# Tuning a nanobody against a YqcC family protein

The target, a YqcC family protein from Pseudomonadota: MRHREEIILQITDAIEGELRRLELWELHTPAPEALLSEQPFCFDTLTFTQWLQWIFLVRVRKTITNGLPLPTRSDIHPLAEHVFADLDFDSAALLKSIKRFDRAISQSPDDTGSP

The starting nanobody (VHH): QVQLVESGGGLVQAGGSLRLSCAASGRTFSLNAMGWFRQAQGKEREFVATIRLSDDTTYYTNSVKGRFTISRDDATNTVYLQMNSLKPEDTAIYYCAASTSKNMQFPWDLDIYNYWGQGTQVTVSS

The predicted pose of the binder on its target:
Amino acid sequence: MRHREEIILQITDAIEGELRRLELWELHTPAPEALLSEQPFCFDTLTFTQWLQWIFLVRVRKTITNGLPLPTRSDIHPLAEHVFADLDFDSAALLKSIKRFDRAISQSPDDTGSP
Amino acid sequence: QVQLVESGGGLVQAGGSLRLSCAASGRTFSLNAMGWFRQAQGKEREFVATIRLSDDTTYYTNSVKGRFTISRDDATNTVYLQMNSLKPEDTAIYYCAASTSKNMQFPWDLDIYNYWGQGTQVTVSS
Repeated sequence: MRHREEIILQITDAIEGELRRLELWELHTPAPEALLSEQPFCFDTLTFTQWLQWIFLVRVRKTITNGLPLPTRSDIHPLAEHVFADLDFDSAALLKSIKRFDRAISQSPDDTGSP
Repeated sequence: QVQLVESGGGLVQAGGSLRLSCAASGRTFSLNAMGWFRQAQGKEREFVATIRLSDDTTYYTNSVKGRFTISRDDATNTVYLQMNSLKPEDTAIYYCAASTSKNMQFPWDLDIYNYWGQGTQVTVSS
């Protein structure tokens, strides 16, 4: 596994940890059709934290473990800031982890200091 | 609706090259991506490569990076897969696929592809 991919997996673990700490981690999956939205972030069928848990974390981890292409751009942090602005919970660490993810993805795959 | 027709498959020795073509017809203006998947005997269909039609961004599975190149010709609605340095493990039926989804964060996800070709066999002998 490449160093950049290791960092991204660590960031996904941090995001999961914050979702669990904030009691936003769900035990039961949403309806299958909710997971098949063609809209960005499944905004018509899922809450943003449901999208993080059931789409984003699952697919990022599968991407890395199966040698699949990661996204070349990521701008999740601006949406997260907007969504969390009106919510009354301690979102700072979750927002920081999301920003770290966006930065790690937007780096060139070859710019991570490999071999 | 969209119809996809693959061509260019065949038998080739290891180290050789093949170029696959996929011609799209019908309501092609609705497409956002076209790509290639493959299925070896006894295995599940797997992602090979996709090109996003809006900006020509390309995506490859790691095992083909540096050997395969996806490209397209807008005038003919045709997508190509140039396969170089072929290995026996590249032996599979290669399927062209096309997507109307604007959600391309995970281009390997089979569920975003609405249209599929019949497939073309590629066999790489040692």

The site spans helix and loop. The binder's CDR3 lies against the target's helical Arg59, Val60, Lys62 and Thr63, and also reaches Leu36. Next door, a target loop carrying Gly67, Leu68 and Pro69 meets the binder's framework, CDR2 and CDR3. Numbering is sequential along each chain, without an antibody numbering scheme. Every structure and outcome here is computed rather than measured.

Each variant is built on, and compared with, the best design so far, which I call the template.

## The middle of CDR3 and the edge of CDR2

The modeled complex suggests that Q105M greatly tightens binding versus the starting design. Binder Gln105, in CDR3, only grazes target Trp51, Pro71 and Ile76, whereas methionine settles against these and Phe56. A flexible, nonpolar side chain presumably suits this hydrophobic pocket better than an amide that needs hydrogen-bond partners. In the framework, a hydrogen bond to the target's Gly67 backbone also passes from Asn62 to Thr61. This variant becomes the template.

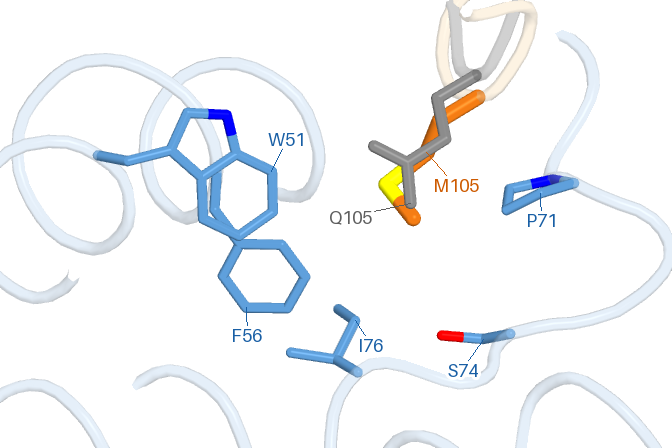
Q105M beside target Trp51, Phe56, Pro71, Ser74 and Ile76, with the old side chain gray, the new one orange and target residues blue. The close-ups each come from a single predicted structure, whose polar contacts are dashed; the text follows the consensus of the predictions, so the two can differ.

For the Y59I plus S101K variant, predicted affinity falls relative to the template. In CDR2, Ile59 still rests on target Pro69, and in CDR3, Lys101 hydrogen-bonds to the backbone of target Leu36 and Ser37, where serine had no steady partner. However, binder Phe47 leaves target Leu68, and binder Thr61 and Asn62 lose their hydrogen bonds to Gly67. The looser hold on that loop may outweigh the new bonds. Neither substitution is kept.

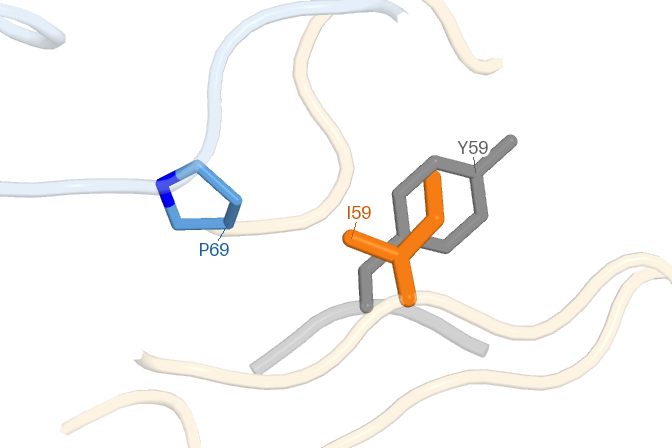
Y59I next to target Pro69.

With F106Q and W108T together, modeled binding appears greatly diminished. In the template, Phe106 covers target Arg59 and Val60, while Trp108 lies across target Arg59, Lys62, Thr63, Leu68 and Pro69 and hydrogen-bonds to Thr63. The variant cannot be placed reliably, so there are no new contacts to read. Smaller polar groups probably cannot replace those broad rings, though the loss can't be assigned to either alone. Both aromatics stay.

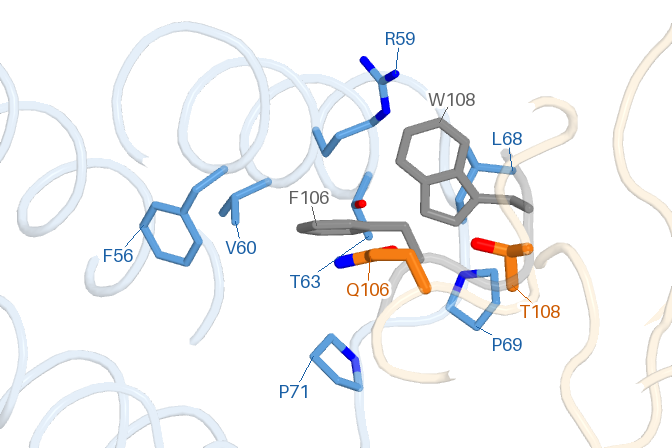
F106Q and W108T laid onto the template's pose, near target Arg59, Val60, Thr63, Leu68 and Pro69.

Next is M105L with F106R, and the predicted consequence for complex formation is a large loss. Again, no trustworthy binding geometry emerges. Branched leucine might fit the target's Trp51 and Phe56 pocket less well than methionine, and arginine would put a positive charge where the binder's phenyl ring sat against target Arg59. Either could be responsible, and the template is unchanged.

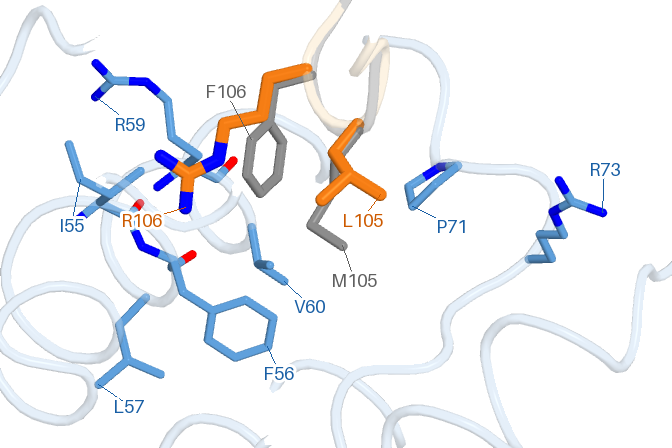
M105L and F106R laid onto the template's pose, near target Phe56, Arg59, Val60 and Pro71.

When you put P107V into the binder, predicted affinity rises. Proline and valine at this CDR3 position both merely brush target Pro69, so the local contacts don't explain it. Elsewhere, binder Tyr59 picks up target Thr72. Releasing proline's backbone constraint may let the nanobody seat itself a little differently. Val107 joins Met105 in the template.

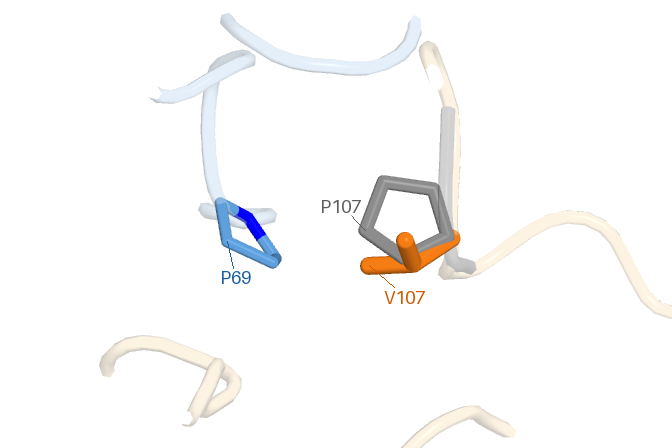
P107V beside target Pro69.

## The flanks of CDR3

The model suggests that D111S leaves binding essentially unchanged. Binder Asp111 leans on target Leu36, while serine finds no steady partner, and binder Met105 loses contact with target Trp51. A carboxylate has little to offer a leucine, which may be why it is dispensable. The template keeps Asp111.

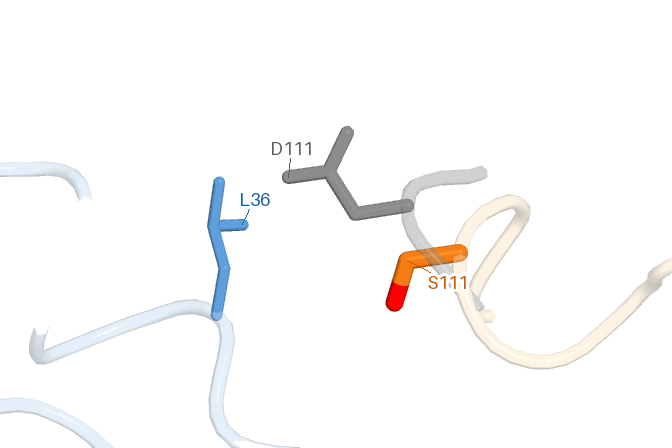
D111S beside target Leu36.

For the T100I plus D109N variant, computed affinity drops. Binder position 100 has no lasting target contact in either form. Binder Asp109, however, forms a salt bridge with target Arg59, and the similarly sized but neutral asparagine hardly engages it. Binder Met105 also loses target Trp51, but that happened with D111S at no evident cost. The missing charge is therefore the likeliest cause, although it isn't tested alone. Both substitutions are dropped.

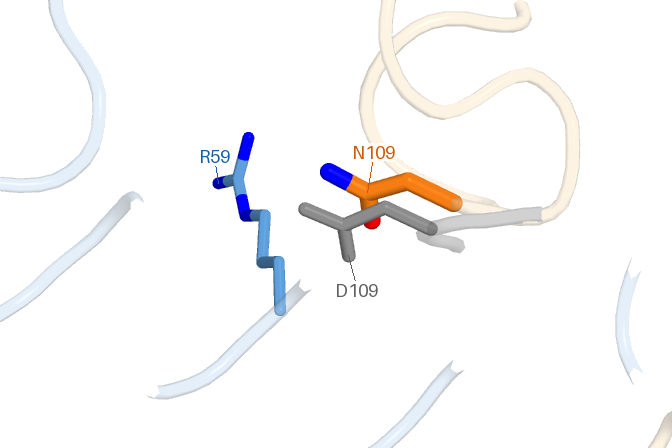
D109N facing target Arg59.

In the presence of Y59I and K102T, predicted binding is much weaker. Binder Ile59 keeps target Pro69 but gives up Thr72. Binder Thr102 just skims target Pro40, where lysine had no steady contact. The framework contacts with target Gly67 and Leu68 disappear, as in the earlier Y59I variant. That repetition points toward the isoleucine, perhaps because a short, branched side chain seats the target loop differently from a flat ring. The template stands.

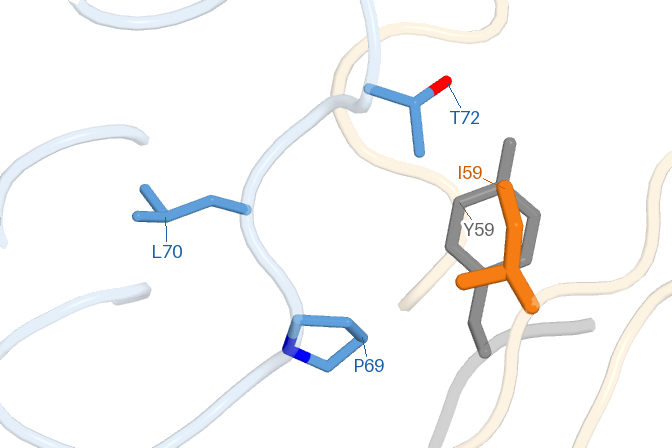
Y59I against target Pro69, Leu70 and Thr72.

Pair S101R with N103F, and the computed effect on complex formation is a gain. Neither original binder residue holds onto the target. Now Arg101 lies against target Glu38, and Phe103 against target Pro40 and Phe41, extending the interface onto another loop. Aromatic rings generally pack well with proline and phenylalanine, and arginine suits an acidic neighbor, although no salt bridge is seen. Their contributions can't be separated, and both enter the template.

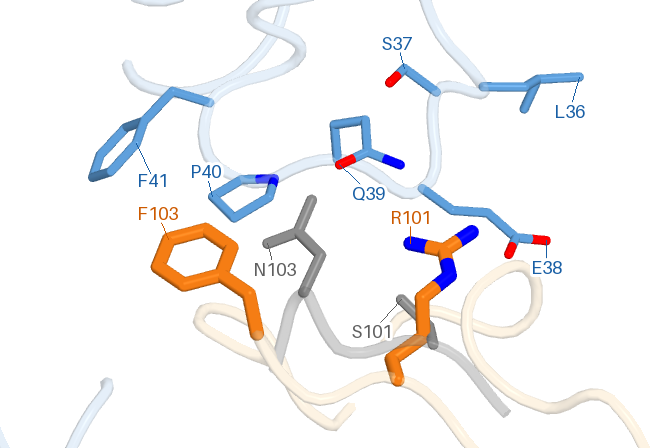
S101R and N103F along the target stretch from Leu36 to Phe41.

## The aromatic contacts and their surroundings

When you introduce F106W, expected affinity falls. Binder Phe106 sits on target Arg59 and Val60; tryptophan keeps Arg59 but trades Val60 for Phe56 and Pro71. Meanwhile, binder Met105 loses target Trp51, Phe56 and Phe101, all of which it touches in the current template. The larger ring seems to crowd its neighbor out of part of the pocket, so extra hydrophobic surface need not help. Phe106 stays.

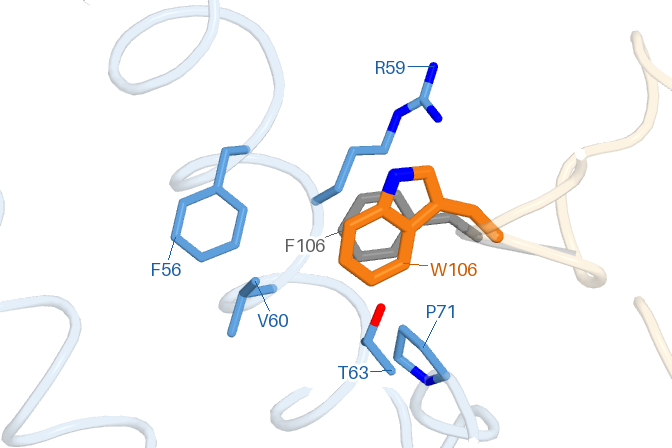
F106W among target Phe56, Arg59, Val60, Thr63 and Pro71.

The modeled complex suggests that Y59N with R101K loosens binding. In this template, binder Tyr59 rests on target Pro69 and Thr72 and hydrogen-bonds to the latter, while asparagine retains only Pro69. Binder Lys101 forms a salt bridge with target Glu38 in place of arginine's packing. My reading is that the salt bridge fails to repay the loss of the tyrosine, though the lysine could carry its own cost. Neither is adopted.

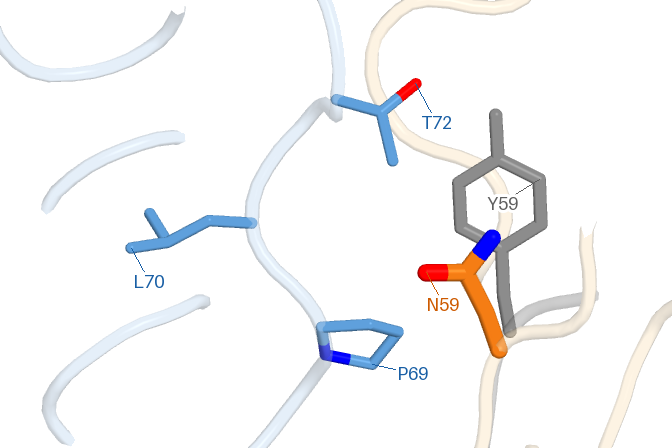
Y59N near target Pro69, Leu70 and Thr72.

For the F29S plus I112L variant, predicted affinity stays about level. Binder positions 29, in CDR1, and 112, in CDR3, make no steady target contact before or after, which fits that result. Binder Phe106 gains a contact with target Pro71 without evident benefit. The template remains as it is.

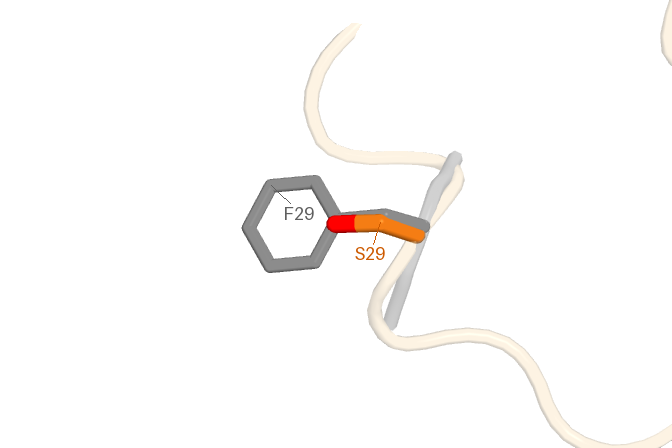
F29S, with no target residue close enough to draw.

With F103Y and D109Y present, modeled binding appears sharply reduced. Binder Tyr103 loses target Pro40 and only grazes Phe41, so the added hydroxyl may be unwelcome on that nonpolar patch. Binder Tyr109 lies against target Arg59 and hydrogen-bonds to it, but cannot reproduce aspartate's salt bridge. As with D109N, removing the charge accompanies a worse prediction, though both substitutions may contribute here. They are discarded.

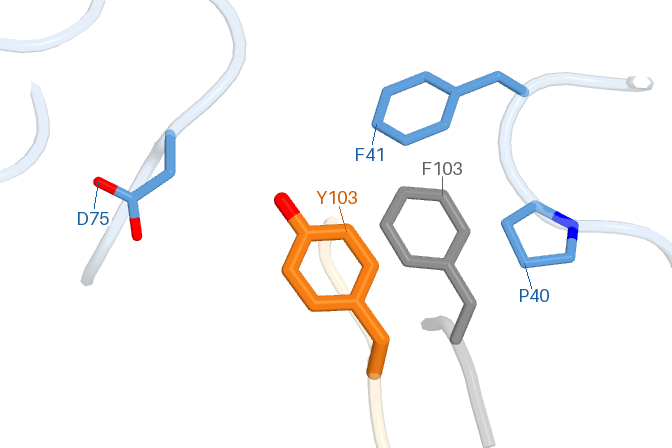
F103Y near target Pro40, Phe41 and Asp75.

## The rim of the site

Combine F29S with D111S, and the predicted effect on complex formation is no real difference. Binder position 29 remains out of contact, and Ser111 only brushes the target Leu36 that aspartate rested against. This agrees with the earlier variants containing either substitution. Neither is carried forward.

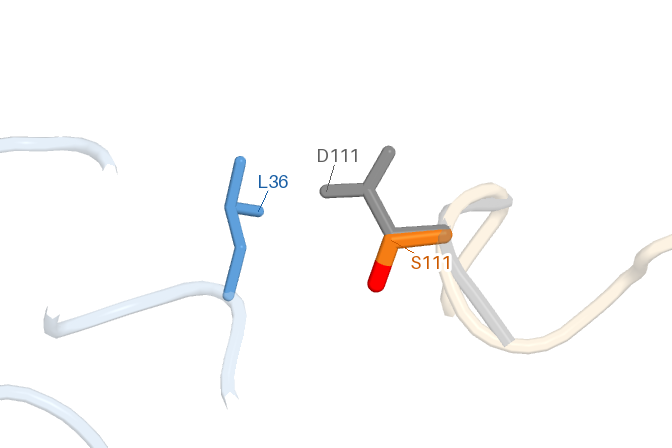
D111S alongside target Leu36.

When you put D55Q and N114D into the binder, computed affinity roughly holds. In CDR2, Gln55 gives up aspartate's salt bridge with target Arg73. In CDR3, Asp114 loses asparagine's faint contact with target Glu38. Salt bridges exposed to water often contribute little, which could be the case here. The template is retained.

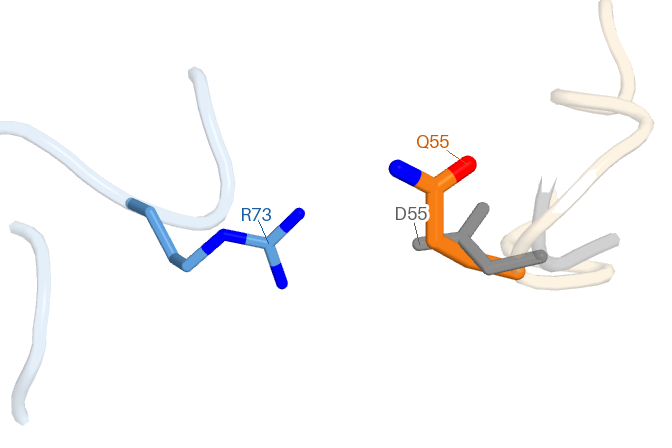
D55Q near target Arg73.

## What the target wants from a binder

The best design overall carries S101R, N103F, Q105M and P107V. It is predicted to bind far better than the starting nanobody, with a confidently modeled interface.

Its sequence: QVQLVESGGGLVQAGGSLRLSCAASGRTFSLNAMGWFRQAQGKEREFVATIRLSDDTTYYTNSVKGRFTISRDDATNTVYLQMNSLKPEDTAIYYCAASTRKFMMFVWDLDIYNYWGQGTQVTVSS

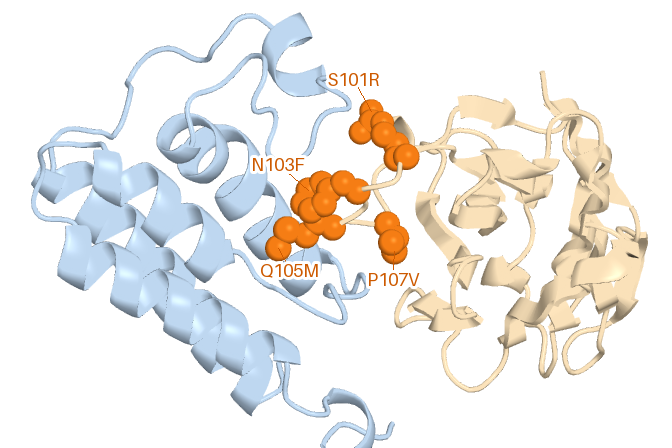
The whole final complex, with the target pale blue, the binder pale orange and the side chains changed by S101R, N103F, Q105M and P107V as orange spheres.

The predictions favor a hydrophobic center in CDR3. The clearest case is a flexible, nonpolar Met105 in the target pocket of Trp51, Phe56, Pro71, Ile76 and Phe101. Beside it, they favor the binder's aromatic pair, Phe106 and Trp108, over the target helix, with valine rather than proline between them.

Around that center, the evidence comes from paired substitutions and is less direct. It supports an acidic binder Asp109 opposite target Arg59, and binder Arg101 with Phe103 along target Glu38, Pro40 and Phe41. It also supports binder Tyr59 on target Pro69 and Thr72, with the framework's hold on target Gly67 and Leu68 intact.

On these predictions, avoid enlarging binder Phe106 or swapping the central aromatics for polar or charged residues, and be wary of shrinking Tyr59 or neutralizing Asp109. Binder positions 29, 55, 111, 112 and 114 appear tolerant, at least of the substitutions tried.